Engineer: How does a nanobody grip a surface where hydrophobic side chains lie among both acidic and basic ones? The target is a cation transporter from Alphaproteobacteria, possibly just one domain of it.

Target: MPAIDTDLVMKLRPHLRISRHKQGRVRLRYKMAAISVLRQAQKAPDNQVFDTIAGVKKVEVSPLTFTLTVHYDPAVIRPEWWETLLAGSDSDARAVLERFQAA

Starting nanobody: QVQLQESGGGLVQAGGSLRLSCAASGRTSFINAMGWFRQAPGKEREFVAAINILLGNTYDADSVKGRFAISRDNAKNTVYLQMNSLKPEDTAVYYCAASNRLSLGVRESYFDYWGQGTQVTVSS

The predicted pose of the binder on its target:
């Protein structure tokens, strides 16, 4: 059972913003600080990150436009959870992360 | 669909060097990490090195640390494995692998795409 690194996600969320969202496909614009956070997380192999969450299928990176597109299964991840996770309060974001881990 | 093509394998004497290349083609926007595995006869395939395409972080297996270096071509979806101070125990088929995961993992299950492999033979 993959475990979500809650602290990592909370560190990332201030540097990510939803730029476009269709059911099953959410596009995020990222700031360079997000790169720094992810690089620290990758110092050890097999660190769990955002894209190992149940329901996330793949992540497409477009560096020229500073965007990440997350492809997900809307039957597993409710689409409205993305807005709460990235733009909600810290407590609401943590509550959504618990929903992502409910198996 | 992603295709991976390895090149640069061959025969080399112990103490020598070799550079492997892996070119990715197809839907490369889904490649977030690339790496190398190897399989010697009668052994399980083992992790060698990996690089995160966006972040640039690398990780090398302990057995090759200090001797092998993974790198990438910034302009192309090509990664290289520079192998120095080669030993007979480095003899194996080397496989290029790619992952659509943002995480940098060392397990075979982290990698979604695989090349055909290229033989490296290190003579004593």
């Amino acid at each position: 059972m993959p475990a979500i690194d809650t602290d990592l996600v909370m560190k990332l969320r201030p540097h990510l913003r939803i730029s476009r969202h269709k059911q099953g496909r959410v596009r995020l614009r990222y700031k360079m600080a997000a790169i720094s956070v992810l690089r620290q997380a990758q110092k050890a192999p097999d660190n769990q990150v955002f894209d190992t969450i149940a329901g996330v299928k793949k992540v497409e990176v477009s560096p020229l436009t500073f965007t990440l597109t997350v492809h997900y299964d809307p039957a597993v991840i409710r689409p409205e959870w993305w807005e709460t996770l990235l733009a909600g309060s810290d407590s609401d974001a943590r509550a959504v992360l618990e929903r992502f881990q409910a198996a | 669909q992603v295709q991976l093509q390895e090149s640069g394998g061959g025969l080399v004497q112990a103490g020598g060097s070799l550079r492997l290349s892996c070119a990715a083609s197809g839907r490369t926007s889904f490649i977030n990490a690339m790496g190398w595995f190897r399989q010697a006869p009668g052994k399980e395939r083992e992790f060698v090195a990996a690089i995160n395409i966006l972040l640039g972080n690398t990780y090398d297996a302990d057995s090759v640390k200090g001797r092998f270096a993974i790198s990438r071509d910034n302009a192309k979806n090509t990664v290289y494995l520079q192998m120095n101070s080669l030993k007979p125990e480095d003899t194996a088929v080397y496989y290029c692998a790619a992952s659509n995961r943002l995480s940098l993992g060392v397990r075979e299950s982290y990698f979604d795409y695989w090349g055909q492999g290229t033989q490296v033979t290190v003579s004593s």

Analyst: All the structures and binding effects here come from computation, not measurement. Numbering is sequential along each chain, with no antibody scheme. Each step mutates the template, the best nanobody so far.

Engineer: What does Gly56→Glu in CDR2 do?

Analyst: It is predicted to improve binding greatly and becomes the template. Glycine has no steady contact, whereas glutamate lies against target Arg39 and forms a salt bridge. That charge pairing plausibly explains the gain, though the pose also shifts and binder Leu54 gains a backbone hydrogen bond to Arg39.

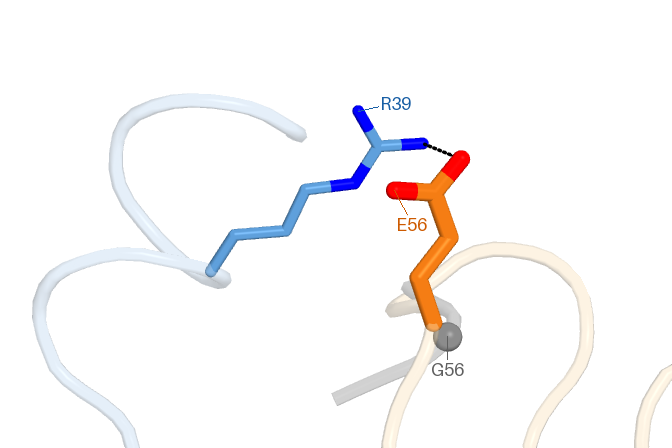
Gly56→Glu beside target Arg39, with old side chains gray, new ones orange and target residues blue in the close-ups. In every panel, a dashed line is a polar contact in that particular model; the description keeps to bonds found in a majority of the models.

Engineer: And Phe30→Gln in CDR1?

Analyst: It is expected to help, so it is kept. Phenylalanine only grazes target Val61 and Ser62, and glutamine makes no lasting contact. Binder Tyr110 gains a hydrogen bond to target Asp46, but the local contacts don't explain the result.

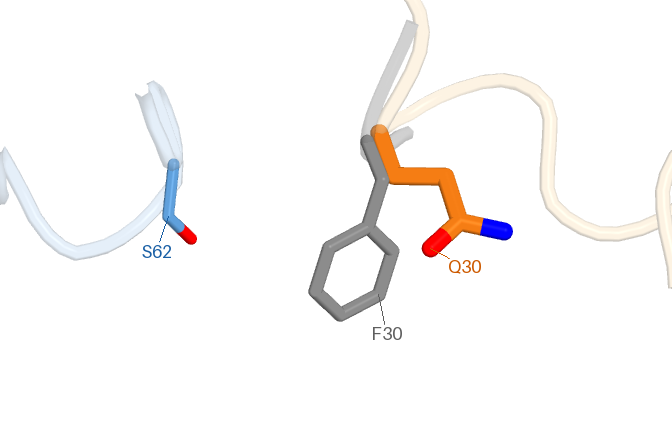
Phe30→Gln near target Ser62.

Engineer: What about Ser29→Glu, Leu54→Gln and Leu104→Ile, one in each CDR?

Analyst: That variant is far less likely to bind, by the model, and has no reliable pose. In the template, Ser29 touches target Leu64, Leu54 meets target Ile35, and Leu104 skims target Pro45 and Asp46. A polar amide may suit Ile35 poorly, but no mutation is isolated.

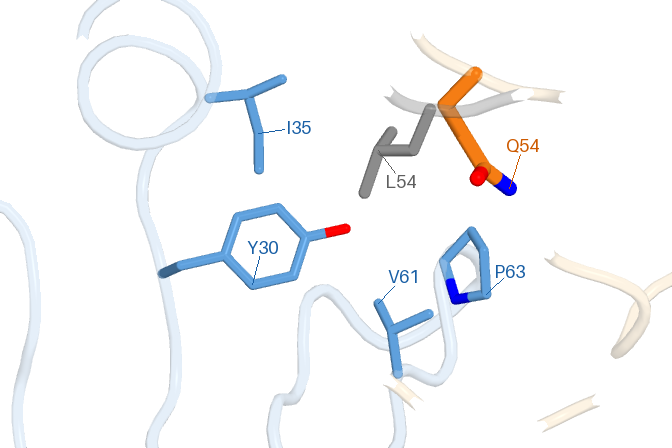
Leu54→Gln laid onto the earlier pose, near target Tyr30, Ile35, Val61 and Pro63.

Engineer: How does Arg101→Trp in CDR3 fare?

Analyst: It is predicted to be strongly deleterious. Arginine rests against target Lys58 despite their like charges. With tryptophan the nanobody cannot be placed confidently, perhaps because a rigid double ring fits badly beside that strand.

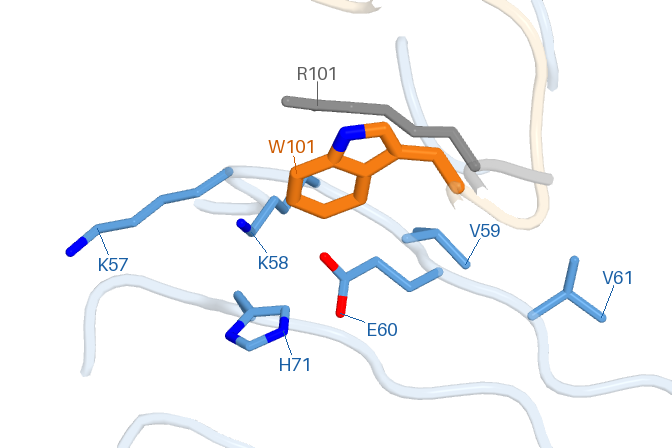
Arg101→Trp laid onto the earlier pose, near target Lys58, Glu60 and His71.

Engineer: And Arg101→Met?

Analyst: It is expected to hurt. Methionine removes the like charge but only brushes target Lys58 through Val61, and binder Tyr110 loses target Asp46. Arginine's packing may be worth more than any repulsion costs.

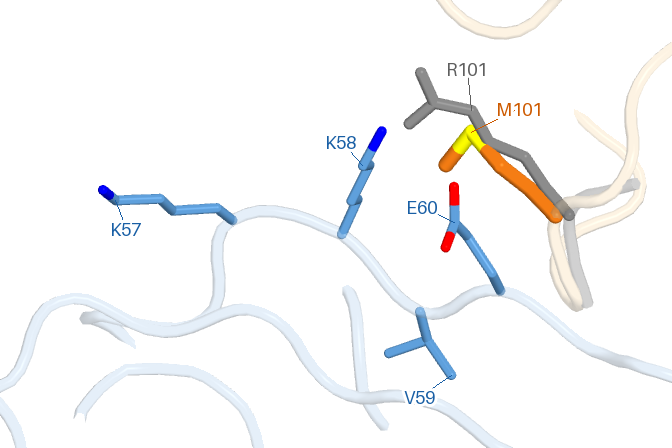
Arg101→Met beside target Lys57 through Glu60.

Engineer: Suppose Gln30→Phe comes with Leu102→Phe and Phe111→Tyr in CDR3?

Analyst: The set is predicted to be beneficial and is carried forward. Phe102 keeps leucine's backbone hydrogen bond with target Val59 and its packing against Leu38, Val59 and Leu68, while trading Phe50 for Val61. An aromatic ring may fill this hydrophobic patch better. However, the restored Phe30 now touches target Ser62, and Tyr111, though without steady contact, could act indirectly, so the credit is shared.

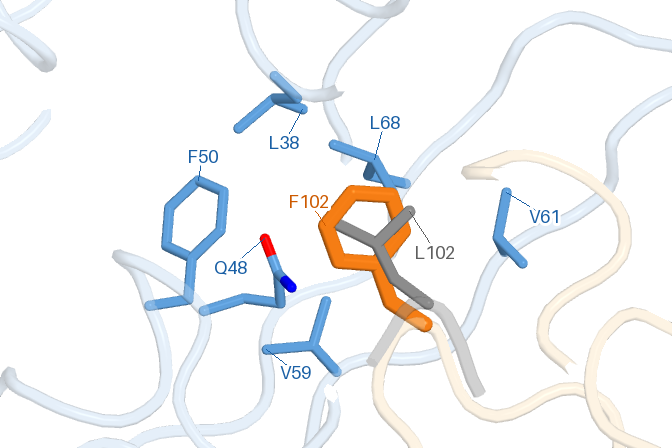
Leu102→Phe among target Leu38, Phe50, Val59, Val61 and Leu68.

Engineer: What of Tyr59→Leu in CDR2, with Asn100→Gln and Arg101→Lys in CDR3?

Analyst: This scores below the template in the prediction, and the pose shifts. Leu59 keeps target Pro45 but loses Asp46, and Lys101 leaves target Lys58 for Asp51. Asn100 lies against target Glu60 and pairs backbones with Val61, whereas Gln100 hardly reaches target Lys58. Losing that strand pairing may be part of the cost.

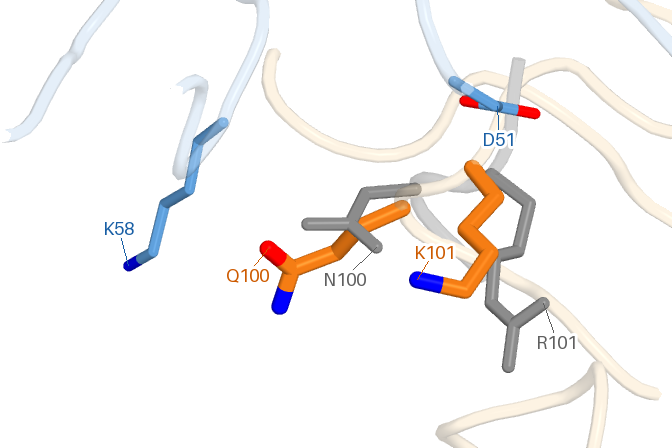
Arg101→Lys and Asn100→Gln near target Asp51 and Lys58, with the old binder laid onto the new pose.

Engineer: What happens with Val106→Thr in CDR3?

Analyst: It is predicted to impair binding severely. Valine has no steady contact, while threonine meets target Pro45 and hydrogen-bonds to Asp46. But the pose moves, separating binder Asn32 from target Val61 and breaking the bond from binder Leu54 to target Arg39. Those losses may outweigh the local gain.

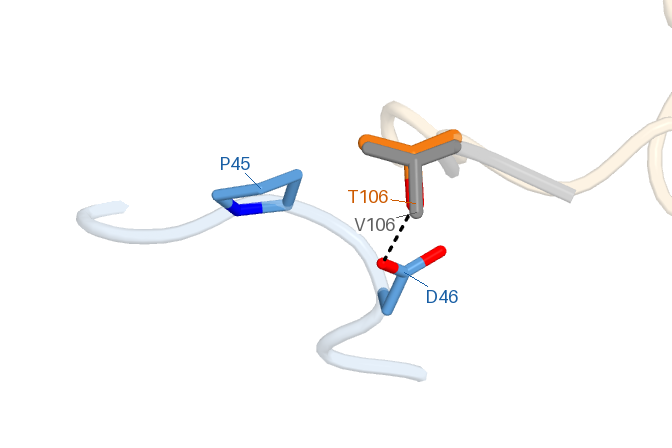
Val106→Thr near target Pro45 and Asp46, with the old binder laid onto the new pose.

Engineer: And Ser29→Leu, Asn100→Arg and Leu104→Asn?

Analyst: They are expected to hurt badly. Arg100 forms a salt bridge with target Glu60 and retains the backbone pairing. However, Asn104 loses leucine's packing and backbone bond with target Pro45, and Leu29 scarcely meets target Leu64. The added charge pair apparently cannot compensate.

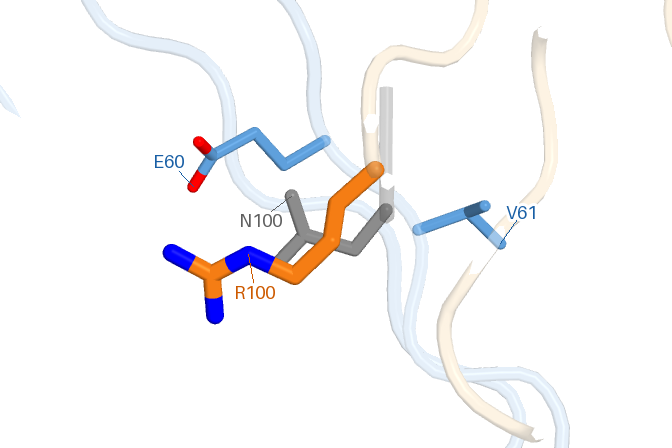
Asn100→Arg beside target Glu60 and Val61.

Engineer: What does Arg101→Trp do on the current template?

Analyst: Binding is again far less likely, by the model. Arginine's contact with target Lys58 gives way to no dependable pose, suggesting that tryptophan fits poorly with either neighbor at binder position 102.

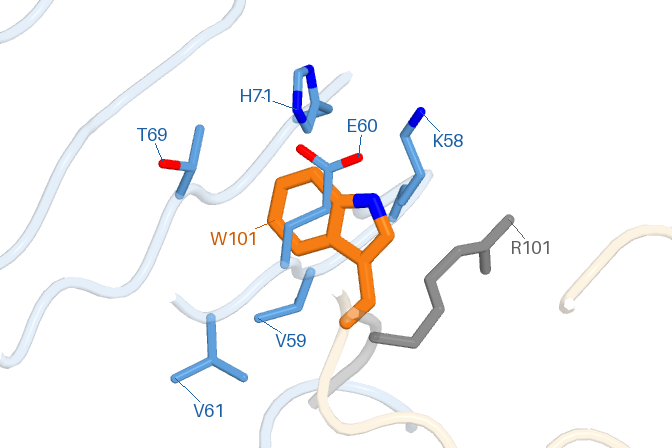
Arg101→Trp laid onto the earlier pose, near target Lys58, Glu60, Thr69 and His71.

Engineer: How about Thr58→Glu and Tyr59→His in CDR2, with Asn100→Arg?

Analyst: This step is predicted to be highly deleterious, and the pose is uncertain. In the template, Thr58 skims target Pro45 and Tyr59 covers Pro45 and Asp46. A new acid near Asp46 or a smaller ring could be responsible, but their effects cannot be separated from that of Arg100.

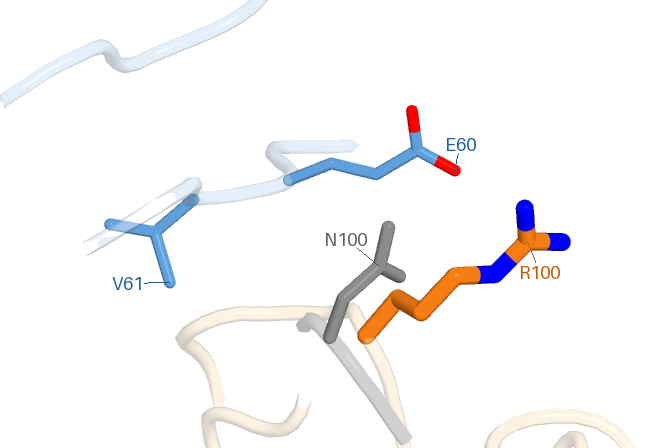
Asn100→Arg laid onto the earlier pose, near target Glu60 and Val61.

Engineer: And Ser103→His in CDR3?

Analyst: It is predicted to be neutral, so the template stays. Serine's hydrogen bond to target Asp51 is replaced by packing against target Gln48 and Phe50 and a bond to the Phe50 backbone. Binder Asn57 and Leu104 lose contacts with target Pro45, which may cancel the gain.

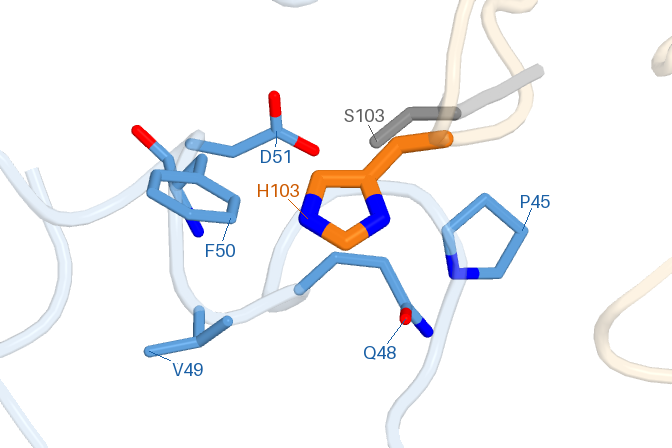
Ser103→His near target Gln48, Phe50 and Asp51.

Engineer: What does Tyr110→Arg in CDR3 bring?

Analyst: It scores far below the template in the model. Tyrosine has no steady contact here, while arginine forms salt bridges with target Asp46 and Asp51. Yet the pose shifts, and binder Asn32 and Leu54 again lose their links to target Val61 and Arg39. The salt bridges may come at the expense of the wider fit.

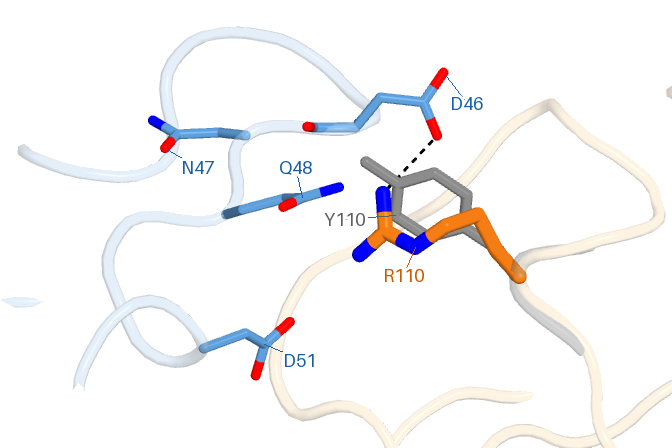
Tyr110→Arg near target Asp46 and Asp51, with the old binder laid onto the new pose.

Engineer: What about Ile31→Trp in CDR1, with Asn100→Ser and Ser103→Arg?

Analyst: They are expected to hurt greatly. Ile31 has no steady contact, but Asn100 engages target Glu60 and Val61, and Ser103 bonds to target Asp51. The variant has no trustworthy pose, so the contacts cannot identify a cause.

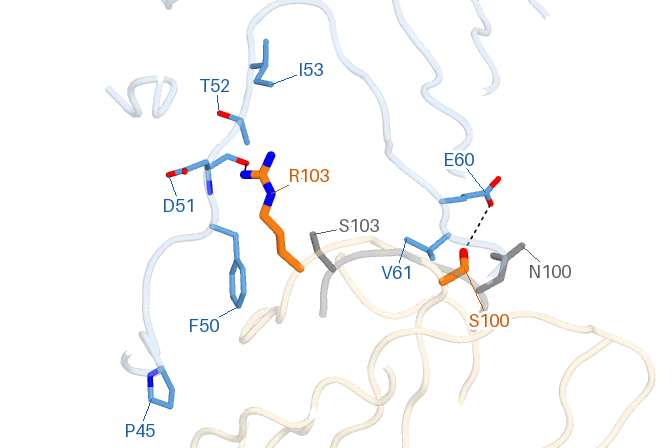
Ser103→Arg and Asn100→Ser near target Phe50, Asp51, Glu60 and Val61.

Engineer: And Glu56→Met, Tyr59→Arg and Arg101→Tyr?

Analyst: These are predicted to impair binding sharply, leaving no convincing pose. Methionine cannot form glutamate's salt bridge with target Arg39, Arg59 removes the ring from target Pro45, and Tyr101 puts one where arginine meets target Lys58. Any could contribute.

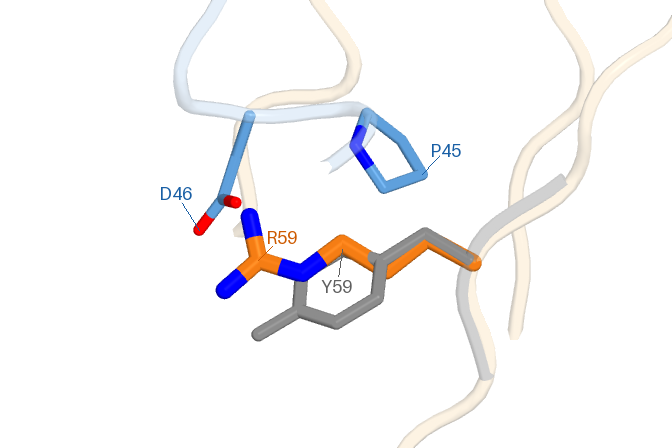
Tyr59→Arg laid onto the earlier pose, near target Pro45 and Asp46.

Engineer: What if Ser103→His, Val106→Thr and Tyr110→Arg come together?

Analyst: Together they are predicted to improve binding and become the template, although singly one is neutral and two are strongly deleterious. His103 leaves target Asp51 for Gln48 and Phe50. At two previously unengaged positions, Thr106 hydrogen-bonds to target Asp46 and Arg110 bridges Asp46 and Asp51. This time binder Asn32 and Leu54 keep their contacts. Perhaps histidine frees Asp51 for arginine and lets the loop settle without displacing the nanobody.

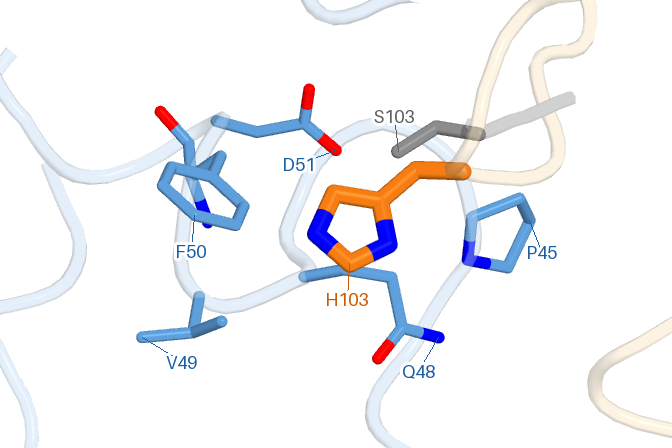
Ser103→His among target Pro45, Gln48, Phe50 and Asp51.

Engineer: And Ala33→Pro in CDR1, with His103→Ser and Arg110→Tyr?

Analyst: By the model, that variant is much less likely to bind. Ser103 and Tyr110 both hydrogen-bond to target Asp51, but histidine's hold on target Phe50 and arginine's salt bridges disappear. This fits Thr106 needing its partners, although Pro33, which like alanine has no steady contact, might also distort CDR1.

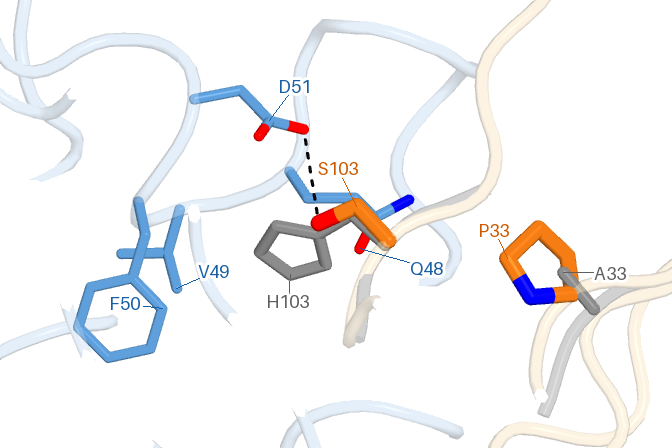
His103→Ser and Ala33→Pro, with target Gln48 through Asp51.

Engineer: Which design comes out best overall?

Analyst: The one carrying Gly56→Glu, Leu102→Phe, Ser103→His, Val106→Thr, Tyr110→Arg and Phe111→Tyr, with Phe30 restored. It scores far above the start in the prediction and has a confidently modelled interface.

Final nanobody: QVQLQESGGGLVQAGGSLRLSCAASGRTSFINAMGWFRQAPGKEREFVAAINILLENTYDADSVKGRFAISRDNAKNTVYLQMNSLKPEDTAVYYCAASNRFHLGTRESRYDYWGQGTQVTVSS

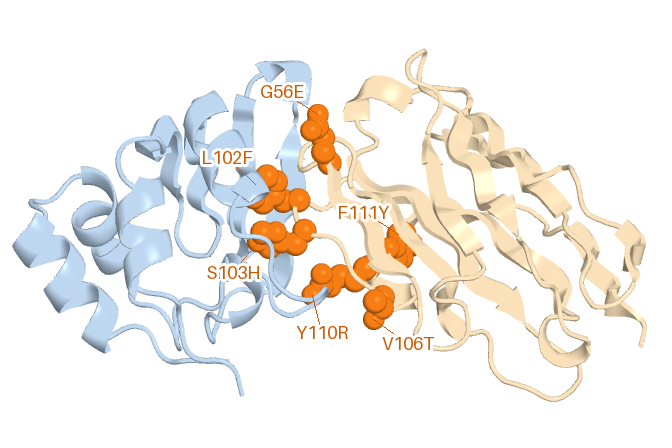
The final complex, with the target pale blue, the binder pale orange and side chains that differ from the start as orange spheres.

Engineer: So what does this target want from a binder?

Analyst: The predictions favor an acid at binder position 56 facing target Arg39, with leucines at 54 and 55 against the helix bearing target Ile35, and Tyr59 on target Pro45. In CDR3, they favor a large hydrophobe at 102 among target Leu38, Phe50, Val59, Val61 and Leu68. Binder Asn100 and Phe102 pair backbones with the target strand, with Arg101 between them. Binder His103, Thr106 and Arg110 are favored as a set, offering a ring, a hydroxyl and a positive charge to the target stretch from Pro45 to Asp51.

They disfavor tryptophan or methionine at 101, Thr106 or Arg110 introduced alone, and new polar contacts that cost the binder its existing hold on target Arg39 and Val61.